The target is a FimD/PapC C-terminal domain-containing protein from Pseudomonas.

Target sequence: MVKAGFSARKVQRLVITARNSDGEPLPFGAQVSDATGKPLGIVGQAGQFMLGTTHNIQILHVRWGEKPAEQCQLHLDADSQPEEQGYQIRESACL

Starting antibody Fv, numbered sequentially along each chain: VH: EVQLEQSGAELMKPGASVKISCKATGYISIYIPMEWIKQRPGHSLEWIGEIYPSLGVTYYNEKVKGKVTFTADASSNTAYMQLSSLTSEDSAVYYCARSQQGLAYWGQGTTLTVSS VL: DIELTQSPATLSVTPGDSVSLSCRASQSIDTSLHWYQQKSHESPRLLIKYVEHSASGIPSRFSGSGSGTDFTLSINSVETEDFGVYFCQQRYKRPYTFGGGTKLDIK

Modelled complex:
Amino acid sequence: MVKAGFSARKVQRLVITARNSDGEPLPFGAQVSDATGKPLGIVGQAGQFMLGTTHNIQILHVRWGEKPAEQCQLHLDADSQPEEQGYQIRESACL
Amino acid sequence: EVQLEQSGAELMKPGASVKISCKATGYISIYIPMEWIKQRPGHSLEWIGEIYPSLGVTYYNEKVKGKVTFTADASSNTAYMQLSSLTSEDSAVYYCARSQQGLAYWGQGTTLTVSS
Amino acid sequence: DIELTQSPATLSVTPGDSVSLSCRASQSIDTSLHWYQQKSHESPRLLIKYVEHSASGIPSRFSGSGSGTDFTLSINSVETEDFGVYFCQQRYKRPYTFGGGTKLDIK
Repeated sequence: MVKAGFSARKVQRLVITARNSDGEPLPFGAQVSDATGKPLGIVGQAGQFMLGTTHNIQILHVRWGEKPAEQCQLHLDADSQPEEQGYQIRESACL
Repeated sequence: EVQLEQSGAELMKPGASVKISCKATGYISIYIPMEWIKQRPGHSLEWIGEIYPSLGVTYYNEKVKGKVTFTADASSNTAYMQLSSLTSEDSAVYYCARSQQGLAYWGQGTTLTVSS
Repeated sequence: DIELTQSPATLSVTPGDSVSLSCRASQSIDTSLHWYQQKSHESPRLLIKYVEHSASGIPSRFSGSGSGTDFTLSINSVETEDFGVYFCQQRYKRPYTFGGGTKLDIK
């Protein structure tokens, strides 16, 4: 393995609880990806999923079907948030 | 639905301290902060900072370093902002607000007047 | 701190006109830009979140666009109830700064 001559970025670990515009948890099994379509995770129980990242990700795409109404965007606000047990805990609505 | 009720107007002398309260009703997540906003007459809105009530974590605008202290009482769903060493530049309306994808919930504002 | 510059400072219009309000950031804030309306003697009201998404209960005549550093709030067919001051706010990086406001006045 070749080491690069630059600083390694710290992985930020997020636990995100996501809801639709009606306040309901996103469906279990919904796929989470970045803006380029790269898979990042899958929605679990109560609309919750985990994400590890070294980049400031502001928009996530969530999809659970083929219809336009079965997709939405999650917006992640601001700099690092307070951590609890090594994780940033966030709640967000999927638009 | 969330409602934010702030304490009433304050008339204070220079050098004094004041504590403004903001009580929330409805659902309160420990992961969503209470934010404080200052508006002087004829001026724009100024973000003062925020507190995460159950965690006690605070973030302050550097401009208010040493002037403002946030506290919270989770049992009463109330956040507090204390301003110390008051001057006429502290005269403003102060709002509490909560972020839920932008500042969706605002208190009614607390007018602070500091006069000699 | 990220500065937000709103223009114009005042915009005088007749009800029924369509208008655009500008907000420019001193650095890229991606899509972390929100719009508020404040009427005289009232608390601000969230209009548009994340550049283009309407807040709950906001009339469809309000819309937003932009990305990066240049953002626009559009009001299609201004109504008398729309007069007041409009602020943009970035929430990309603390402190979450506001623009100086655009006052929408009746002509």

Every structure and binding outcome here is inferred by computation, and none has been measured.

Step 1 makes the substitutions H:I32N, H:Q101N and L:T31G (H: and L: mark the binder's heavy and light chains, while target residues have no prefix). Predicted binding remains comparable. In CDR-H3, H:N101 keeps the glutamine's contacts with A93 and adds a hydrogen bond to S92. In CDR-L1, L:G31 gives up the threonine's faint contacts, and L:S32 loses its hydrogen bond to Q58. Neither residue at H:32 engages the target steadily. Gains and losses may cancel, and the starting design remains the incumbent, the best so far.

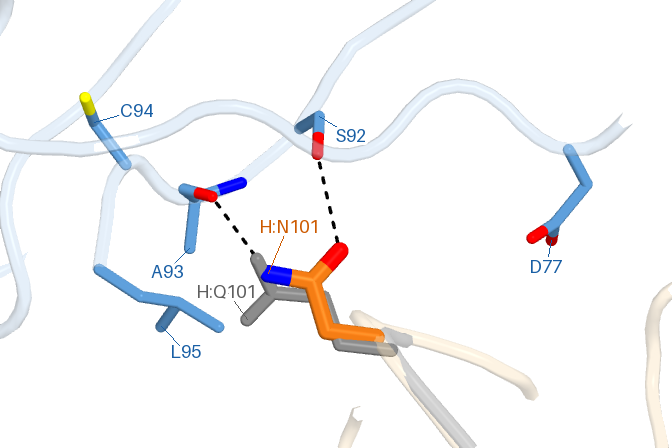
H:Q101N near S92, A93 and L95, with the old side chain gray, the new one orange and target residues blue. Dashes in these pictures mark polar contacts in a single prediction; the discussion ignores those that don't recur across predictions.

Step 2 tries H:Y52N, which is computed to be strongly unfavorable. This CDR-H2 tyrosine hydrogen-bonds to Q81 and rests against P82 in a target loop. The variant cannot be placed reliably on the target, so its contacts are unknown. Aromatic rings pair well with proline, and asparagine probably offers too little surface and reach to substitute.

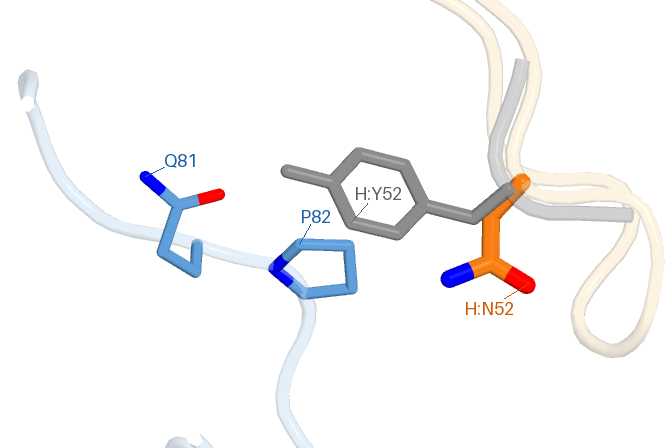
H:Y52N, overlaid on the earlier design's pose, with Q81 and P82.

Step 3 combines H:Y27I, H:S99R and L:R94K, and the variant ranks far below the incumbent for predicted binding. Beforehand, H:Y27 hydrogen-bonds to E91, H:S99 grazes D77, and L:R94 bonds to D79 through its own backbone and also to the backbone of S80. Afterward, no dependable complex emerges. Isoleucine lacks the tyrosine's hydroxyl, arginine may crowd H:99, and lysine may miss S80, but these explanations cannot be separated.

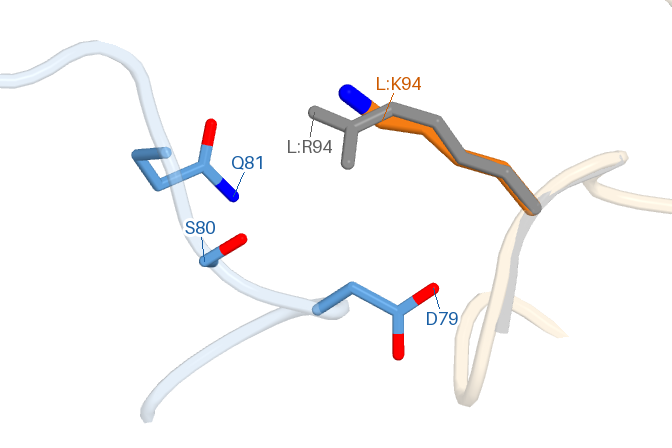
L:R94K, overlaid on the earlier design's pose, with D79, S80 and Q81.

Step 4 introduces H:Y31H, which in silico should raise affinity. In CDR-H1, histidine lies against the strand residue I89, just as tyrosine does. Elsewhere, H:L55 gains contact with E84 and L:Y96 a hydrogen bond to D79, while H:Y52 loses its bond to Q81 and L:Y92 its contact with Q58. The smaller ring may let the binder settle differently, though the local contact does not explain the gain. This variant becomes the incumbent.

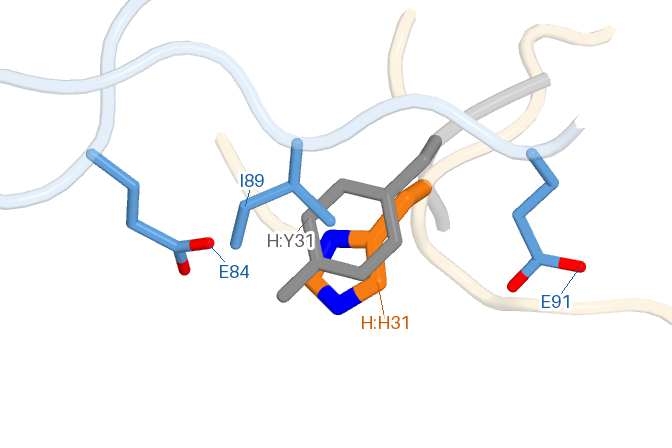
H:Y31H with E84, I89 and E91.

Step 5 pairs H:S29N with L:Y96F and produces looser modelled binding than the incumbent. H:N29 preserves the serine's hydrogen bond to E91. In CDR-L3, phenylalanine lacks the hydroxyl of L:Y96, and the bond to D79 disappears. That loss need not be the cause, since the bulkier asparagine could also fit less comfortably beside E91. Neither substitution is kept.

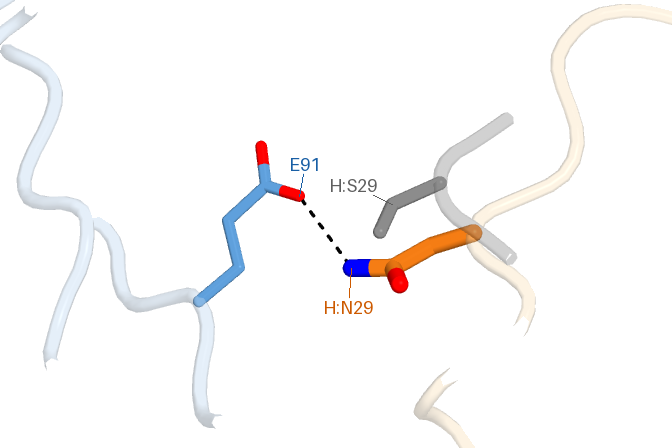
H:S29N with E91.

In step 6, after H:Q101N and L:Y92N, predicted binding improves. The incumbent's H:Q101 simply rests on A93, whereas the shorter asparagine also hydrogen-bonds to S92 and the A93 backbone. In CDR-L3, L:92 exchanges packing against A78 for a backbone-to-backbone bond with D79, and L:S32 gains a bond to D77. Both small amides plausibly allow a closer polar fit, although neither is tested alone. Both are carried forward.

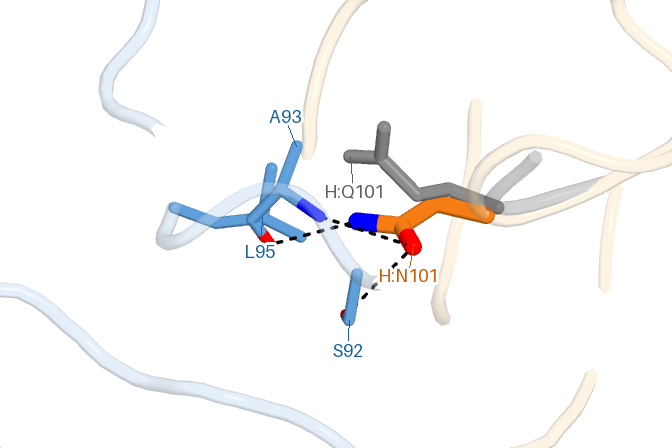
H:Q101N with S92, A93 and L95.

Step 7 tests H:Y52H with L:Y50S, a pair predicted to be highly unfavorable. In this incumbent, H:Y52 again bonds to Q81 while covering P82, and L:Y50 in CDR-L2 lies across H75 and D77, hydrogen-bonding to the latter. The variant has no trustworthy binding geometry. Shrinking both tyrosines probably removes too much contact surface, and the pair is discarded.

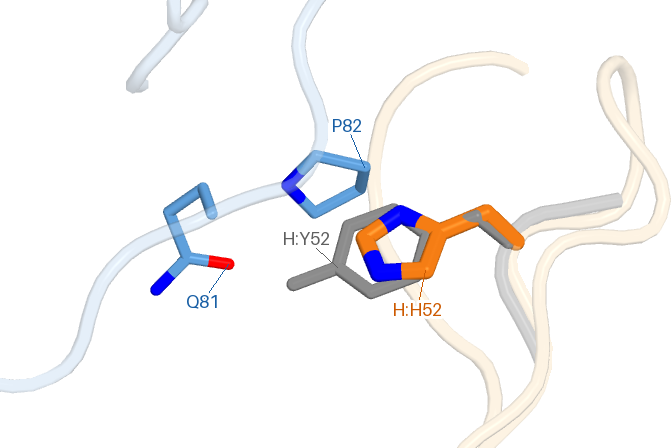
H:Y52H, overlaid on the earlier design's pose, with Q81 and P82.

Step 8 brings H:Q100D and L:K93R, and the variant ranks above the incumbent for computed binding. H:D100 brushes A93, where the glutamine has no lasting contact, and L:R93 only grazes D79, as the lysine does. H:N101 gains packing against L95, while L:Y96 loses its bond to D79. Arginine suits an acidic neighbor, but these small changes do not clearly account for the result. Both substitutions join the incumbent.

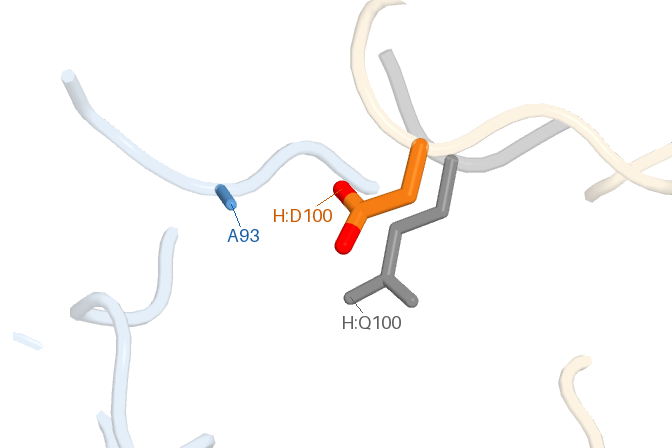
H:Q100D with A93.

Step 9 makes L:D30E, L:T31V and L:Y96S, which together should raise affinity in silico. L:E30 stays against Q58 but loses the aspartate's hydrogen bond. L:V31 turns a glancing contact with I59 into packing, a natural match between nonpolar side chains. L:S96 drops the tyrosine's marginal contact with D79. Meanwhile, L:N92 gains hydrogen bonds to Q58 and the A78 backbone, and L:R94 loses its packing and salt bridge with D79. A better-seated CDR-L3 may contribute, and all three substitutions are carried forward.

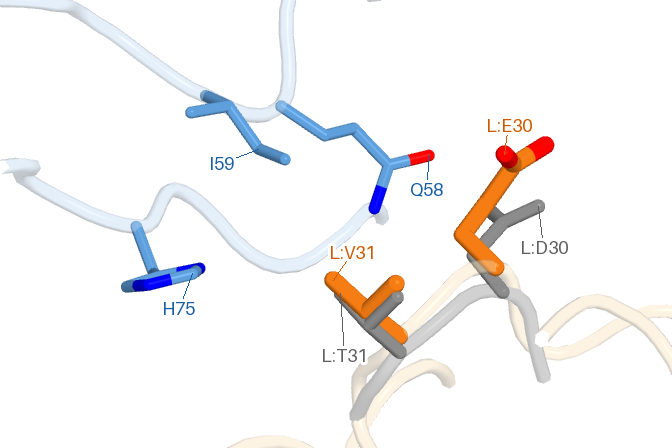
L:T31V and L:D30E with Q58, I59 and H75.

Step 10 combines H:S29G and L:Y50W, giving looser predicted binding than the incumbent. Glycine has no hydroxyl and forfeits the hydrogen bond to E91. Tryptophan spreads over H75, L76 and D77 but loses the tyrosine's bond to D77. The bonds from L:S32 to D77 and from L:N92 to A78 also go. Extra packing apparently fails to repay the lost polar contacts, so the incumbent stays.

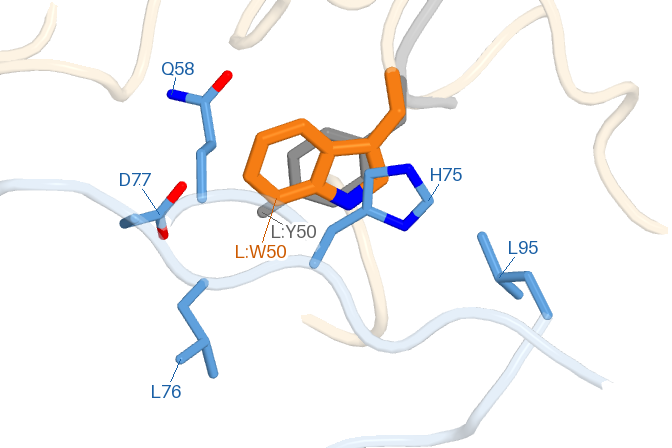
L:Y50W with H75, L76 and D77.

In step 11, after H:V57A and L:H53Y, modelled binding remains comparable. Alanine still reaches P82, as valine does. In CDR-L2, L:Y53 keeps the histidine's contact with L95 and extends to H75, but L:V31 parts from I59 and the framework residue L:K49 from L95. Packing seems to be redistributed without net benefit, and neither substitution is adopted.

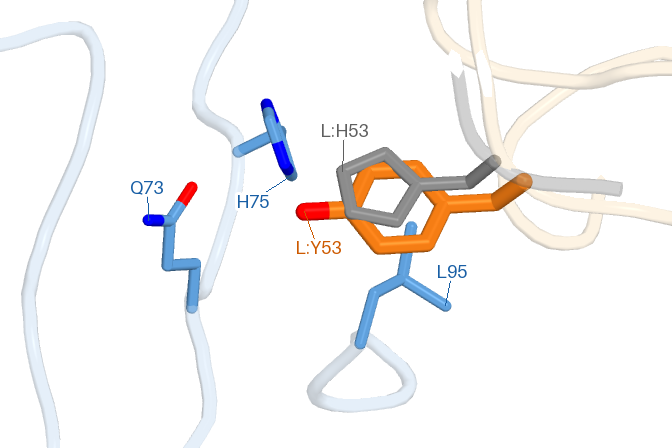
L:H53Y with Q73, H75 and L95.

Step 12 tries H:Y52D with H:Y59R, and the prediction is strongly unfavorable. Both CDR-H2 tyrosines press against P82 in the incumbent, while the variant finds no convincing placement. Charged side chains are costly to strip of water and are probably poor replacements for rings around a nonpolar proline. The tyrosines stay.

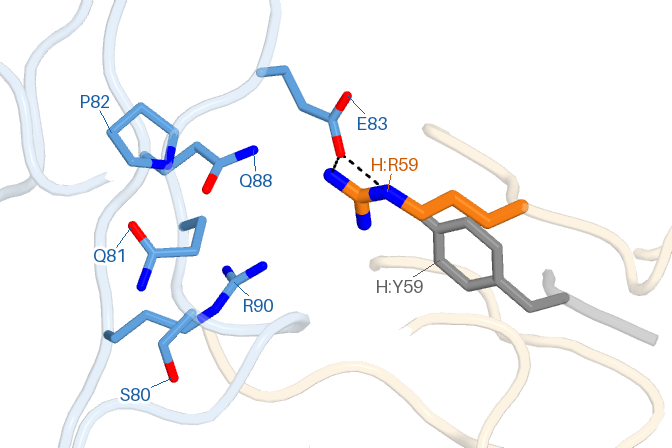
H:Y59R with target residues including S80, Q81, P82 and E83.

Step 13 introduces H:I28T, H:S99N and L:H53Y, and the variant ranks about level with the incumbent for predicted binding. Neither heavy-chain position holds a steady contact before or after. L:Y53 retains L95, adds H75 and this time hydrogen-bonds to Q73. However, packing is lost between H:H31 and E91, L:V31 and I59, and L:K49 and L95. These losses may offset the new bond, and the incumbent is unchanged.

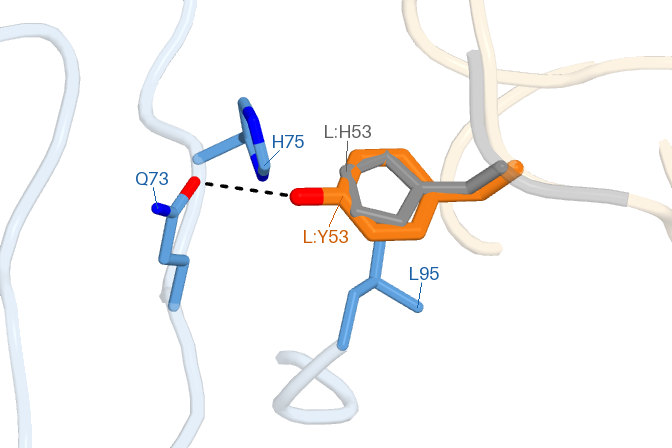
L:H53Y with Q73, H75 and L95.

Step 14 makes H:V57I, L:N92S and L:R94W, which in silico should sharply lower affinity. In the incumbent, H:V57 touches P82, L:N92 bonds to Q58 and the backbone of A78 and D79, and L:R94 bonds to D79 and S80. The variant's placement is too uncertain to read contacts from. A shortened side chain and a bulky ring could disrupt the CDR-L3 network, although isoleucine may share the blame. None is kept.

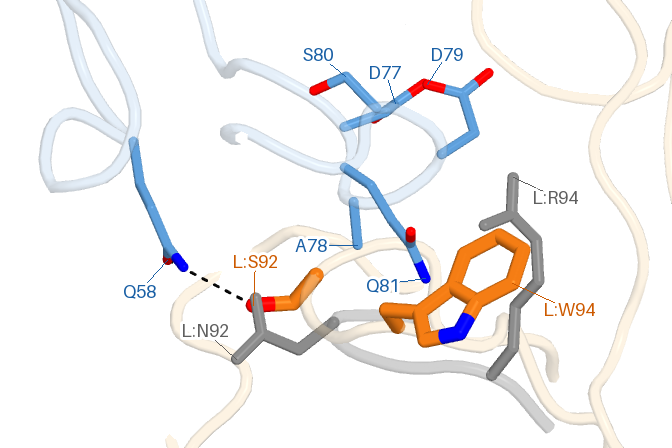
L:N92S and L:R94W with Q58 and the stretch from D77 to Q81.

Step 15 pairs L:E52K with L:H53Y and produces essentially equivalent computed binding. L:52 makes no persistent contact with either charge. L:Y53 again adds H75 to its contact with L95, and L:V31 again loses I59. This recurring exchange suggests that the tyrosine gains one contact at the expense of another. The incumbent stands.

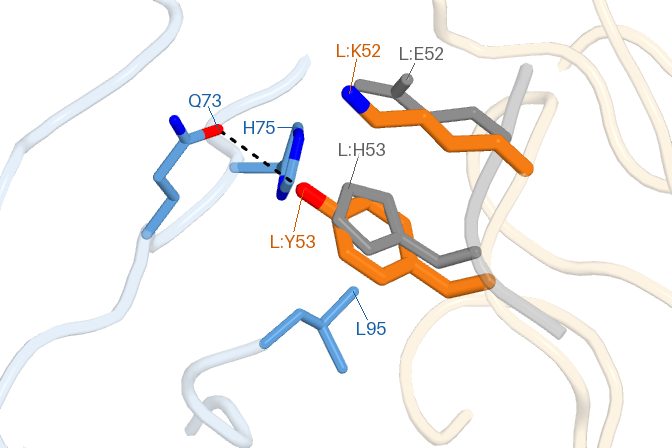
L:H53Y and L:E52K with Q73, H75 and L95.

In step 16, after H:I32L and L:N92D, predicted binding deteriorates greatly. H:32 only skims E91 in either form. L:D92 retains the asparagine's hydrogen bonds but puts a negative charge close to D77. H:Y27 loses its bond to E91, and L:R93 its packing on A78 and salt bridge with D79, although L:R94 gains a bridge to D79 and H:N101 a bond to S92. Repulsion from the acidic loop is a likely cause, though not an isolated one, and the pair is rejected.

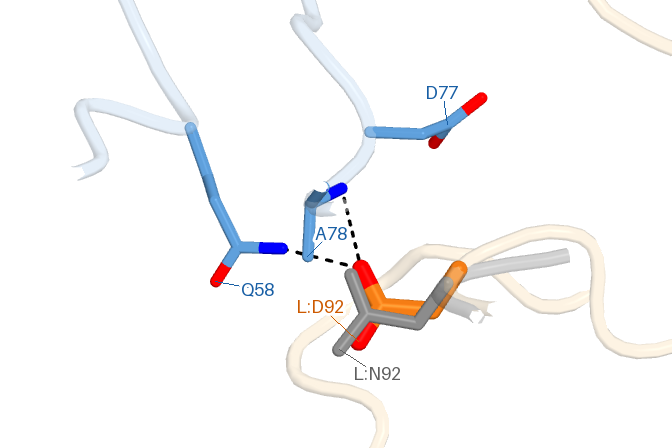
L:N92D with Q58, D77 and A78.

Step 17 tests L:V31M, with no appreciable predicted effect. Valine sits against I59, whereas the longer, flexible methionine only brushes I59 and H75. H:N101 gains a hydrogen bond to S92, and H:H31 loses contact with E91. Close packing on I59 thus appears dispensable here, and the incumbent keeps its valine.

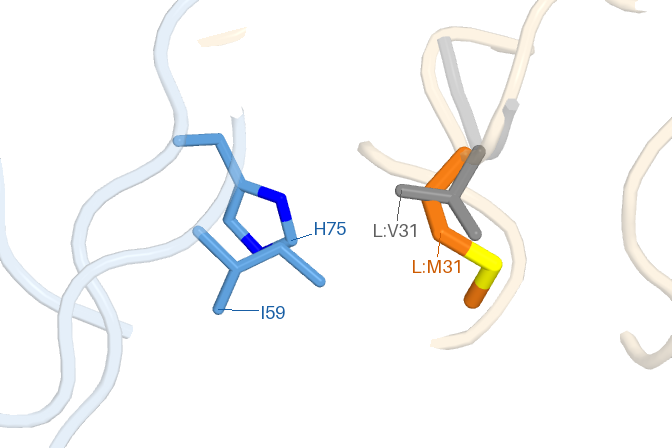
L:V31M with I59 and H75.

Step 18 combines L:H53F and L:N92T, and the variant ranks below the incumbent for modelled binding. L:F53 keeps L95 and adds H75, much as tyrosine does. L:T92 preserves the backbone pairing with A78 and D79 but loses the side-chain bonds to Q58 and the A78 backbone. The salt bridge with D79 shifts from L:R93 to L:R94. Since a similar ring at L:53 is tolerated, the missing amide is the likelier cause. Neither substitution is retained.

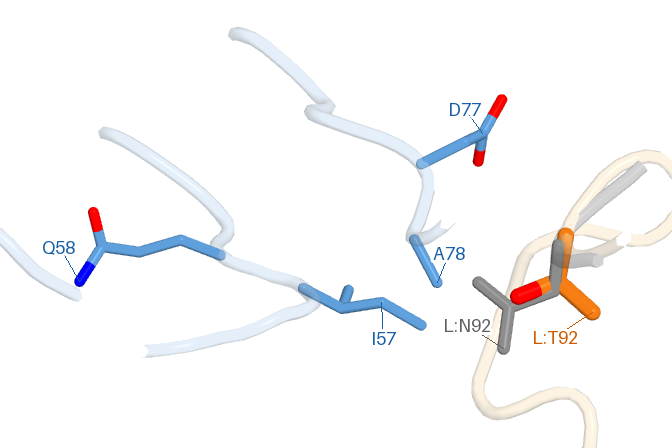
L:N92T with I57, Q58, D77 and A78.

The best design overall is the incumbent from step 9, which carries H:Y31H, H:Q100D, H:Q101N, L:D30E, L:T31V, L:Y92N, L:K93R and L:Y96S. It is predicted to bind far better than the start, and its interface is modelled with confidence.

Its sequence: VH: EVQLEQSGAELMKPGASVKISCKATGYISIHIPMEWIKQRPGHSLEWIGEIYPSLGVTYYNEKVKGKVTFTADASSNTAYMQLSSLTSEDSAVYYCARSDNGLAYWGQGTTLTVSS VL: DIELTQSPATLSVTPGDSVSLSCRASQSIEVSLHWYQQKSHESPRLLIKYVEHSASGIPSRFSGSGSGTDFTLSINSVETEDFGVYFCQQRNRRPSTFGGGTKLDIK

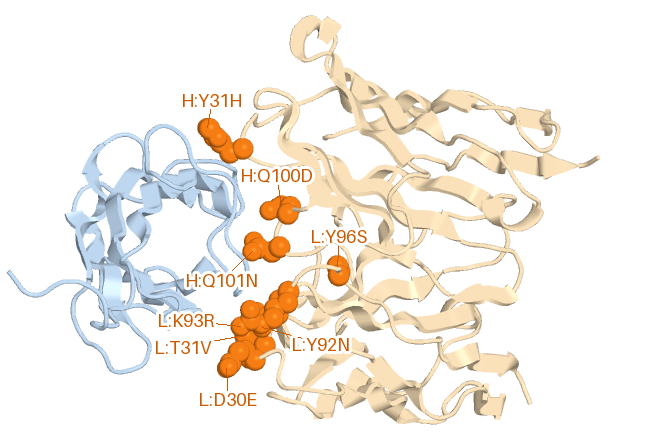
The whole final complex, with the target pale blue, the binder pale orange and side chains that differ from the start as orange spheres.

The predictions favor a binder that meets the target's loop from D77 to P82 with hydrogen bonds at its acidic end and rings at its proline. At the acidic end, they prefer a neutral asparagine at L:92, linking Q58 to the loop backbone, with L:Y50 and L:S32 offering hydroxyls to D77. L:R93 supplies a positive charge for D79, and L:R94 bonds to D79 and S80. Around P82 sit H:Y52, H:L55, H:V57 and H:Y59, with the clearest evidence for tyrosine at H:52.

Along the target's strands, the favored design offers E91 the hydroxyls of H:Y27 and H:S29, places histidine at H:31 against I89, and bonds H:N101 to the A93 backbone. H:Y31H is the only predicted gain traced to a single substitution. Contacts near I59 and L95 look more forgiving, accepting valine or methionine at L:31 and histidine or tyrosine at L:53.

The predictions argue against smaller or charged replacements for H:Y52, a negative charge beside D77, and giving up hydrogen bonds from L:N92, L:Y50 or the partners of E91, even for extra packing. Most of these cautions come from combined substitutions, so they are firmer for the combinations than for any single position.